Designing a minibinder against a Thermoplasma TIGR00725 family protein

The target was a TIGR00725 family protein from Thermoplasma. Its site combined hydrophobic side chains from strands, helices and loops with several charged residues.

Target sequence: MPELNIAVIGGSRVSQEVCTLSYNVGRILAKYNVVVFCGGLTGVMECVSKGVSEGNGIVVGILPGYDPSEANDYVTIKVPTGMGYMRNFLIIRASQAVISIDGSAGTLSEASFAISEGKDVVSLFELNIPRKKEKEGHVYVEPDPEKAVQMAIELAKNWKWHEENE

Starting binder, with 67 residues and three helices: DDDDEREFVEELRKAPSVSSLRKLLEFVRKPMKNERVKRAMKRLERALEEIIELIEDADDDDDRRRR

A model of the two together, with the target as the first chain:
């Protein structure tokens, strides 16, 4: 069974409702043969990490600074990059599909980058990113966490890594 | 389009130096005991290599245009 890399993006400050939703996404992801990539900090990142960790899954936290202690308590593998905001490029490029959980401006920016890199994004909240090029990924809006994870898994299975295309 | 890719590379050139990114690459390459983690980290390693290559290619193009 192929192992899949799934990115999860979302706001660093969230309501309890969004946190519960993120936790549920994490629990569901842990049922699959996936490794979750995220920014390793708070909000969606922490709530998803908790769900994955309690489901005995793996979370790789790609951290903005140099100090691994900035990671939330549930990250399995801490990668301090010192890249700041730009570490999102690593998160997206290491992943086959993206799950987006909120609609904040920061999350829109991250989702837009993923689309421009050809990655598909499954958003649990309304998210509209116009596609300008055929090579760009698609945004799918799916508010049900079980269906969203299943969709992201199927999209990730269809991702072709650069070396496989050459 | 080409303008979008150029903007992306220019933002990468404002990030940590290539030297710093290569030290990060050394960290990412450290041996891992867990096979699932090891395989996932290979994709991170490849992503970092690709970003370094993009930055180095842009620097080479700038040098050629200045000559």
């Amino acid at each position: 069974m192929p192992e899949l890399n799934i990115a999860v993006i979302g706001g660093s400050r969230v309501s309890q409702e969004v946190c519960t939703l993120s936790y549920n996404v994490g629990r569901i992801l842990a049922k699959y043969n996936v490794v979750v990539f995220c920014g390793g900090l708070t909000g969606v990142m922490e709530c998803v990490s908790k769900g994955v960790s309690e489901g005995n899954g793996i979370v790789v936290g790609i951290l903005p600074g140099y100090d691994p202690s900035e990671a939330n308590d549930y990250v399995t593998i801490k990668v301090p990059t010192g890249m700041g905001y730009m570490r999102n490029f690593l998160i997206i490029r290491a992943s086959q599909a993206v799950i987006s959980i909120d609609g904040s401006a920061g999350t829109l920016s991250e989702a837009s980058f993923a689309i421009s890199e050809g990655k598909d994004v499954v958003s649990l909240f309304e998210l509209n990113i116009p596609r300008k090029k055929e090579k760009e990924g698609h945004v799918y809006v799916e508010p049900d966490p079980e269906k969203a994870v299943q969709m992201a898994i199927e999209l990730a299975k269809n991702w072709k890594w650069h070396e496989e295309n050459e | 389009d080409d303008d979008d890719e150029r903007e992306f590379v220019e933002e990468l050139r404002k990030a940590p130096s290539v030297s710093s990114l290569r030290k990060l690459l050394e960290f990412v390459r450290k041996p891992m005991k867990n096979e699932r983690v090891k395989r996932a980290m290979k994709r991170l390693e490849r992503a970092l290599e690709e970003i370094i290559e993009l930055i180095e290619d842009a620097d080479d193009d700038d040098d050629r245009r200045r000559r």

All structures, and every judgment that a mutation helped, harmed or preserved binding, were computed rather than measured. Each variant was made from, and compared with, the working design, meaning the best binder so far.

1. The predicted affinity conferred by Leu21→Lys and Arg39→Gln trailed that of the starting design. Leu21 in helix 2 had rested on target Met83, and Arg39 in helix 3 had formed a salt bridge with target Glu3. Neither replacement held a lasting contact, so either loss could have mattered.

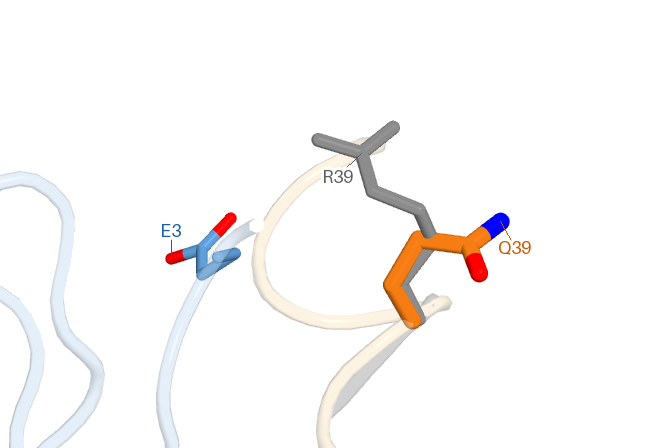
Arg39→Gln near target Glu3, with the old side chain gray, the new one orange and the target blue. Each close-up shows one of several predicted models, with close polar atoms joined by dashes; the text follows the consensus of the predictions, so the two can differ.

2. With Arg39→Glu and Met41→Glu, binding was predicted to be far looser, and no reliable pose emerged. Glu39 would face the like charge of target Glu3, while Glu41 would bring charge to where methionine had met target Val60 and Ile77. Both were plausible penalties.

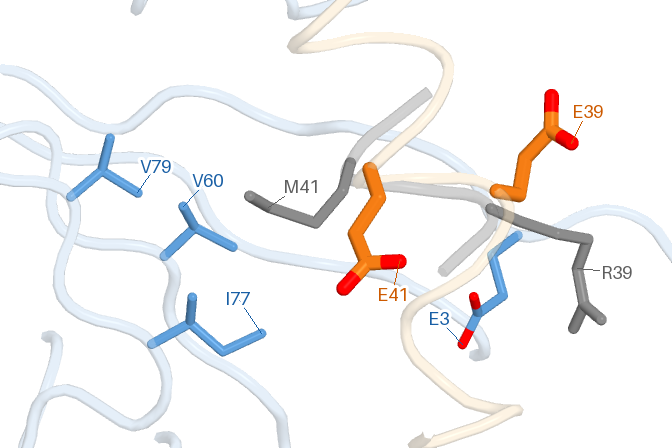
Arg39→Glu and Met41→Glu with target Glu3, Val60, Ile77 and Val79.

3. Ala15→Gln, Arg36→Ala and Ala47→Leu seemed to hurt modelled binding badly, leaving the binder's placement uncertain. Arg36 had engaged target Glu3, Asn33, Val34 and Ile58. Ala15 had touched target Met86, and Ala47 target Leu90 and Arg93. Lost arginine contacts or crowding at either alanine site might have been responsible.

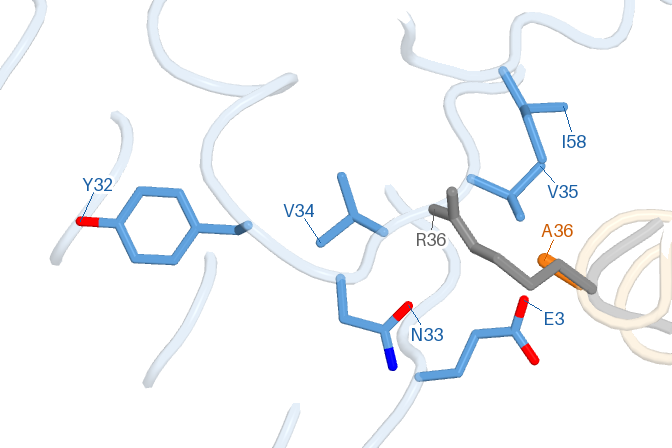
Arg36→Ala with target Glu3, Asn33, Val34 and Ile58.

4. In models of the complex, the Asp4→Glu variant bound about as favorably as the working design. Neither acid at this helix 1 position held a steady target contact, and aspartate stayed.

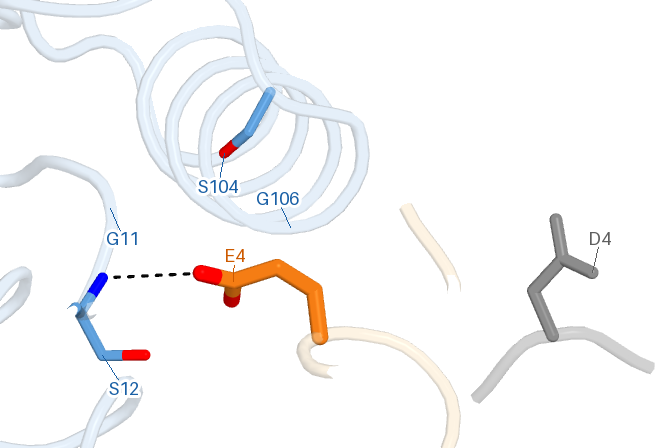
Asp4→Glu with target Gly11, Ser12, Ser104 and Gly106, the old binder overlaid on the new pose.

5. Introduced together, Leu21→Ala, Leu44→Met and Leu48→Lys severely compromised predicted affinity. Leu21 had covered target Met83, Leu44 had nestled among target Ile62, Val79, Leu90 and Ala94, and Leu48 had met target Leu90. No dependable pose remained, perhaps because this hydrophobic face had been trimmed, reshaped and charged at once.

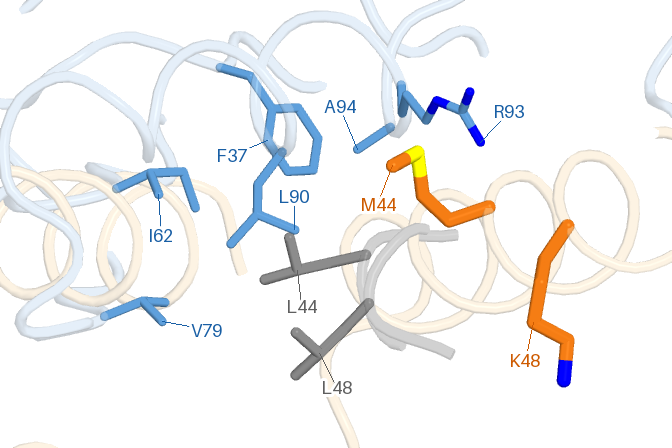
Leu44→Met and Leu48→Lys, overlaid on the earlier pose, with target Ile62, Val79, Leu90 and Ala94.

6. Val37→Leu brought essentially no predicted change and was not kept. In the binder loop before helix 3, valine had touched target Ile58 and Ile77. Leucine retained only the latter, which apparently sufficed.

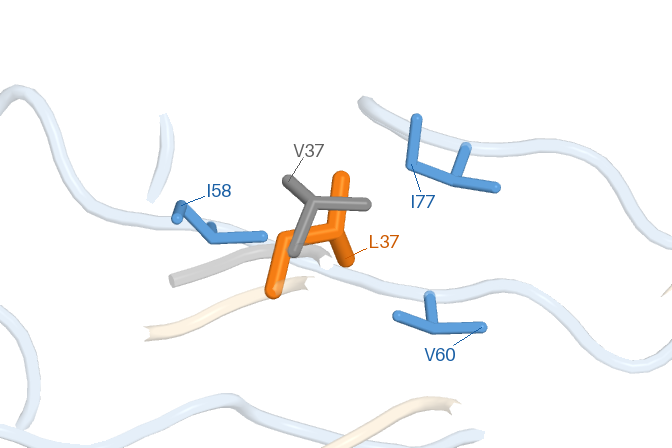
Val37→Leu with target Ile58, Val60 and Ile77.

7. The computed affinity conferred by Asp1→Asn, Phe27→Trp and Glu50→Asp roughly equalled that of the working design. Position 1 stayed unengaged, Trp27 kept an aromatic ring on target Val79, and Asp50 preserved the salt bridge to target Arg93. The conserved chemistry seemed tolerated, although binder Leu44 lost target Ala94. None was adopted.

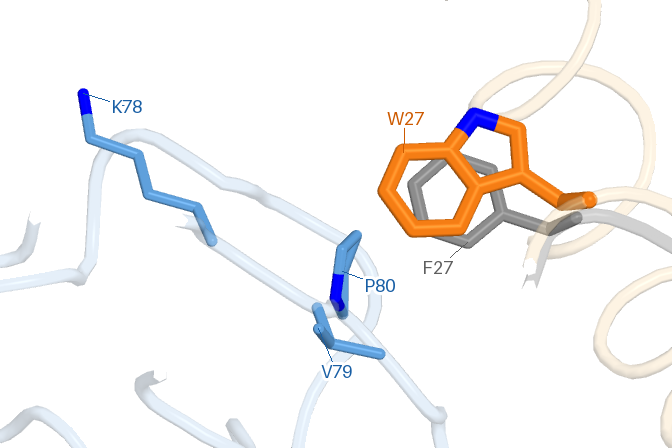
Phe27→Trp with target Lys78, Val79 and Pro80.

8. Phe8→Leu with Leu48→His was expected to make a much looser binder, and the complex could not be placed with confidence. Phe8 had lain against target Phe89, and Leu48 against target Leu90. Removing a ring or adding polarity could have disturbed this nonpolar patch.

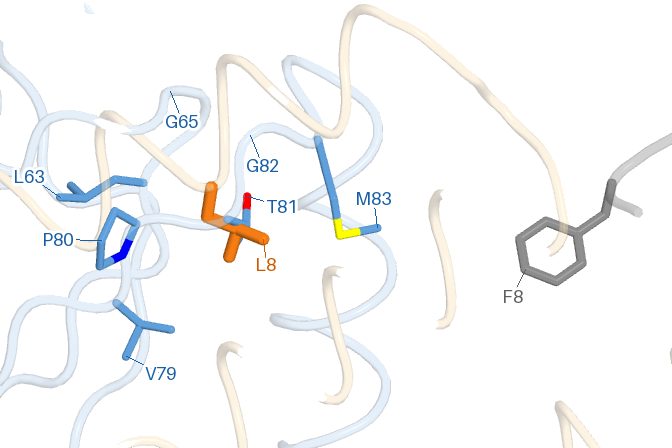
Phe8→Leu, overlaid on the earlier pose, with target Leu63, Gly65 and Val79 through Met83.

9. Ala40→Leu alone appeared to hurt predicted binding greatly. Alanine in helix 3 had fitted against target Val35 and Phe37, and leucine gave no trustworthy pose. Since both side chains are nonpolar, lack of room was the likely problem.

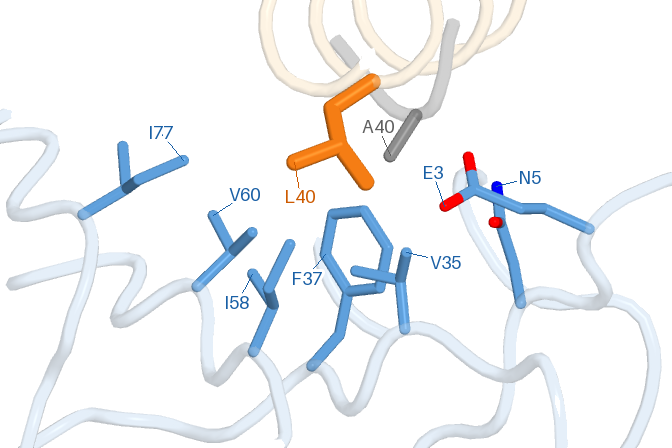
Ala40→Leu with target Asn5, Val35, Phe37 and Val60.

10. In the modelled complex, the variant with Ala15→Ile and Arg39→Asn bound more favorably, and it became the working design. Ile15 lost alanine's contact with target Met86, while Asn39 replaced the salt bridge to target Glu3 with a backbone hydrogen bond. Binder Ala40 also bonded to that glutamate through its backbone, and Leu44 gained target Phe37, though Leu48 lost target Leu90. Helix 3 may have settled differently, but neither mutation could be credited alone.

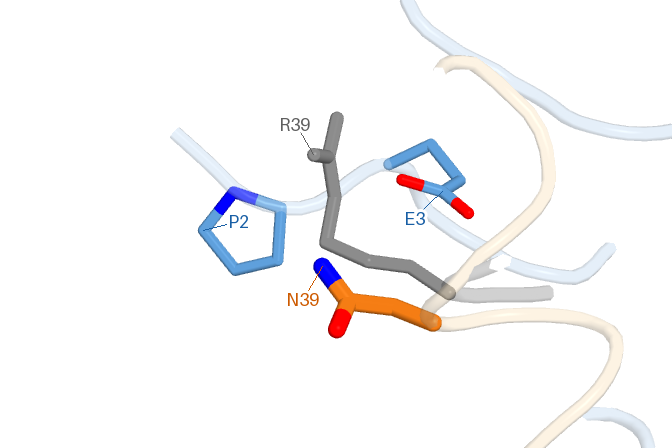
Arg39→Asn with target Pro2 and Glu3.

11. Introduced into this binder, Arg36→Gln and Leu54→Glu left predicted affinity about the same. Gln36 still touched target Ile58, and Glu54 turned a glancing contact with target Arg93 into a salt bridge. Losses elsewhere, including the backbone bonds to target Glu3, may have offset that gain. The pair was set aside.

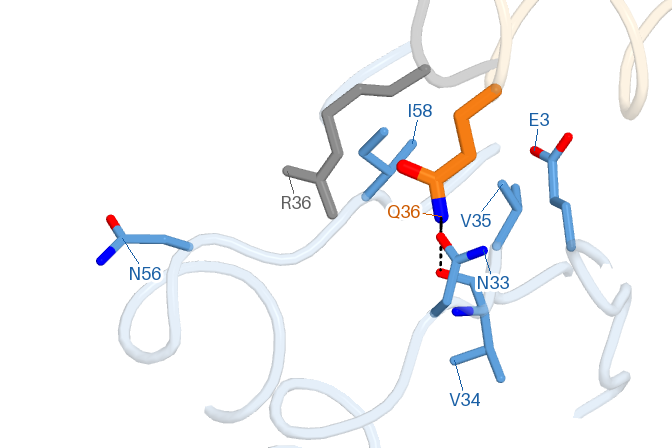
Arg36→Gln with target Glu3, Asn33, Val35 and Ile58.

12. Lys14→Arg, Asn39→Arg and Glu50→Leu marked a predicted regression. Position 14 only grazed the target loop around Met83, before and after. Arg39 restored the salt bridge to target Glu3, but Leu50 could not pair with target Arg93, and binder Leu44 lost target Phe37. These losses may have outweighed the restored bridge.

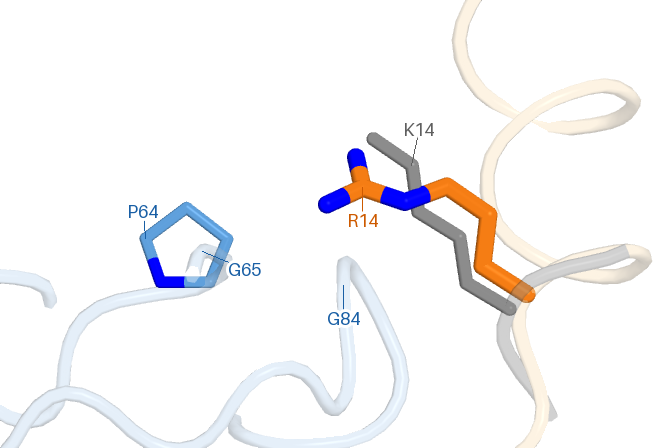
Lys14→Arg with target Pro64, Gly65 and Gly84.

13. The affinity expected from Lys14→Tyr, Arg36→His and Ile51→Asn fell far behind that of the working design, with no convincing pose. Lys14 had scarcely reached the target, but Arg36 had engaged target Asn56 and Ile58, and Ile51 target Phe89, Leu90 and Arg93. Polar asparagine on that largely hydrophobic surface was one possible cause.

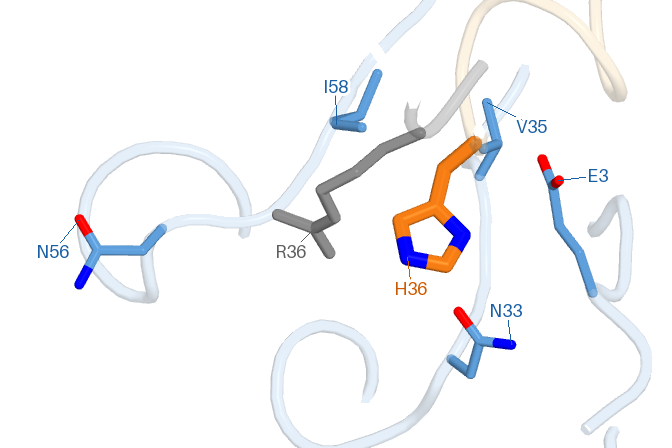
Arg36→His with target Glu3, Asn33, Asn56 and Ile58.

14. With Leu24→Glu and Leu44→Phe, the binder was computed to be far looser, and its position was unresolved. Leu24 had covered target Thr81 and Met83, while Leu44 had sat among target Phe37, Ile62, Val79, Leu90 and Ala94. A buried charge, an oversized ring or both could have explained the result.

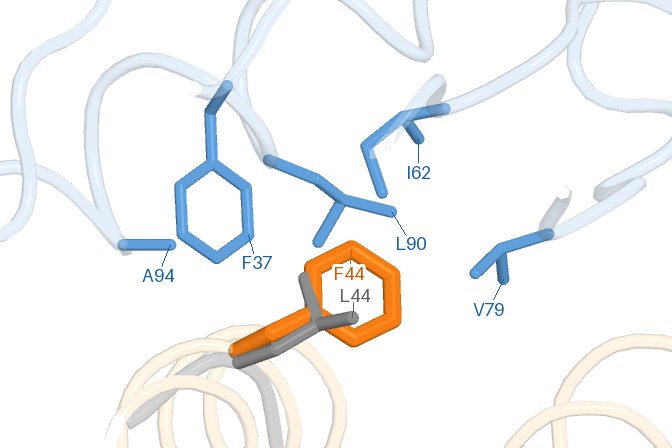
Leu44→Phe with target Phe37, Ile62, Val79, Leu90 and Ala94.

15. Phe8→Met seemed not to matter for predicted binding and was not retained. In this working design Phe8 had no persistent target contact, and methionine found none either.

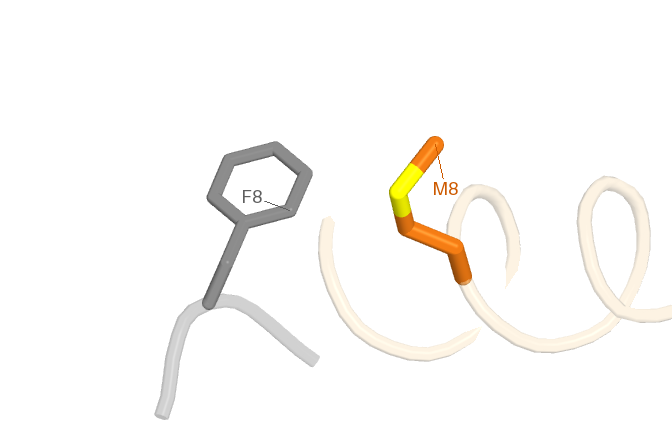
Phe8→Met, the old binder overlaid on the new pose, with no target residue near enough to draw.

16. In models of the complex, the Pro16→Ile variant bound more favorably, and it was carried forward. This loop residue shifted from target Met83 to Gly82. In helix 1, binder Phe8 gained target Met86 and Phe89, and binder Glu11 also reached that methionine. Removing proline's backbone constraint may have let the helix lie better against the target.

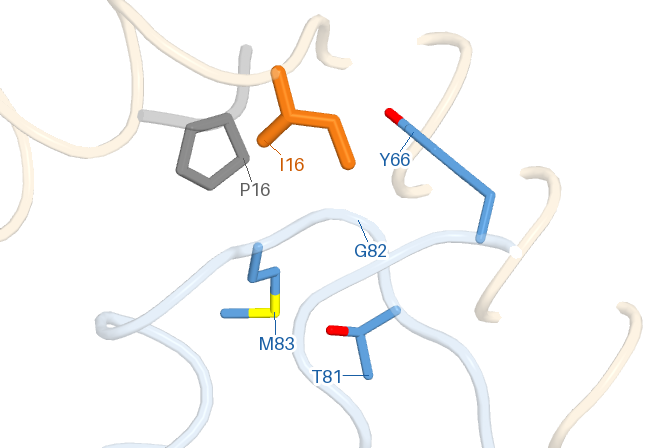
Pro16→Ile with target Tyr66, Thr81, Gly82 and Met83.

17. Introduced as a pair, Ile16→Met and Ala40→Leu sharply reduced predicted affinity and left no credible pose. Ile16 had touched target Gly82, and Ala40 target Val35 and Phe37. Leucine at position 40 had already been damaging alone, so little could be inferred about Met16.

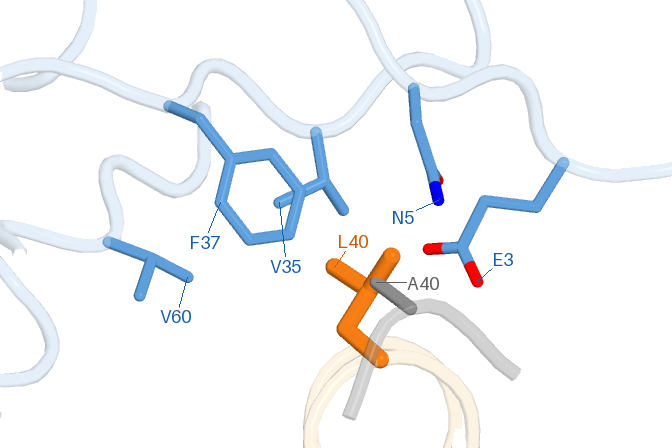
Ala40→Leu with target Glu3, Asn5, Val35, Phe37 and Val60.

18. Val37→Glu, Ala40→Glu and Ile51→Val amounted to a large predicted regression, without a reliable complex. The acids replaced side chains facing hydrophobic target residues Ile58, Ile77, Val35 and Phe37, where burying charge was probably costly. Valine also shortened the side chain that had reached target Leu90.

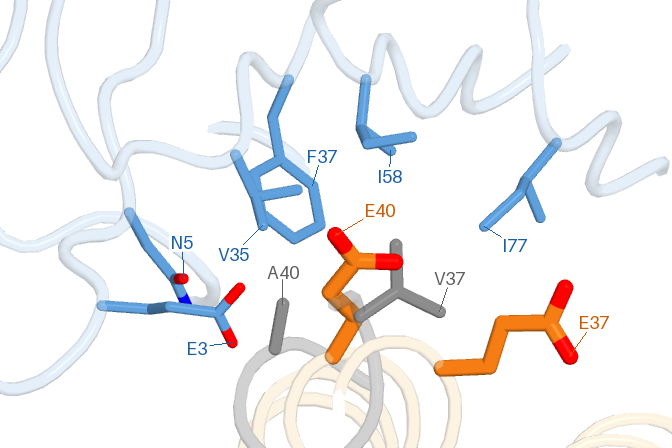
Ala40→Glu and Val37→Glu with target Val35, Phe37, Ile58 and Ile77.

19. The predicted affinity conferred by Phe8→Met, Pro31→Leu and Arg43→Asn exceeded that of the working design, and all were kept. Met8 held target Met86 and Phe89 and added Phe113. Leu31 reached target Ile77, whereas proline had been unengaged, and Asn43 stayed against target Trp161. Binder Asp4 gained a hydrogen bond to target Ser116, and Ile15 met target Met83 and Met86. Broader hydrophobic coverage plausibly helped, despite losses such as Leu44's contact with target Val79, but no single mutation could be credited.

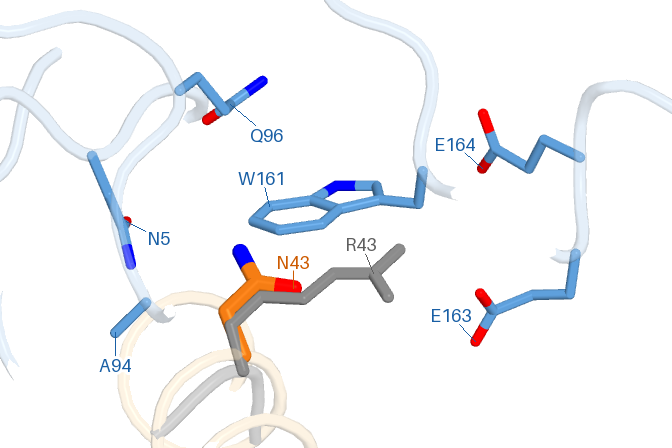
Arg43→Asn with target Ala94, Gln96, Trp161 and Glu163.

Variant 19 was the best design overall and was predicted to bind far better than the start. It carried Phe8→Met, Ala15→Ile, Pro16→Ile, Pro31→Leu, Arg39→Asn and Arg43→Asn.

Final sequence: DDDDEREMVEELRKIISVSSLRKLLEFVRKLMKNERVKNAMKNLERALEEIIELIEDADDDDDRRRR

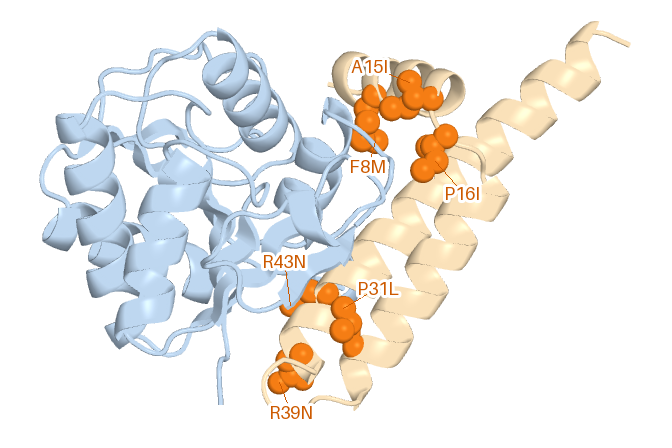
The final complex, with the target pale blue, the binder pale orange and side chains differing from the start as orange spheres.

The predictions favored a closely fitted hydrophobic face on binder helix 3. This meant a small alanine at 40 against target Val35 and Phe37, leucine at 44 among target Phe37, Ile62, Leu90 and Ala94, and nonpolar residues at 41, 47, 48 and 51. Either acid at 50 paired with target Arg93, whereas a salt bridge from 39 to target Glu3 was dispensable.

Around that core, the models accepted valine or leucine at binder position 37 and phenylalanine or tryptophan at 27. They preferred isoleucine to proline at 16, the only gain isolated to a single mutation. In the best design, nonpolar residues at 8, 12, 15, 21, 24 and 31 covered target Ile77, Thr81, Met83, Met86, Phe89 and Phe113. The clearest thing to avoid was bulk at 40. Charged or polar replacements at 21, 24, 37, 41, 48 and 51 also appeared unfavorable, though each was tested only alongside other mutations.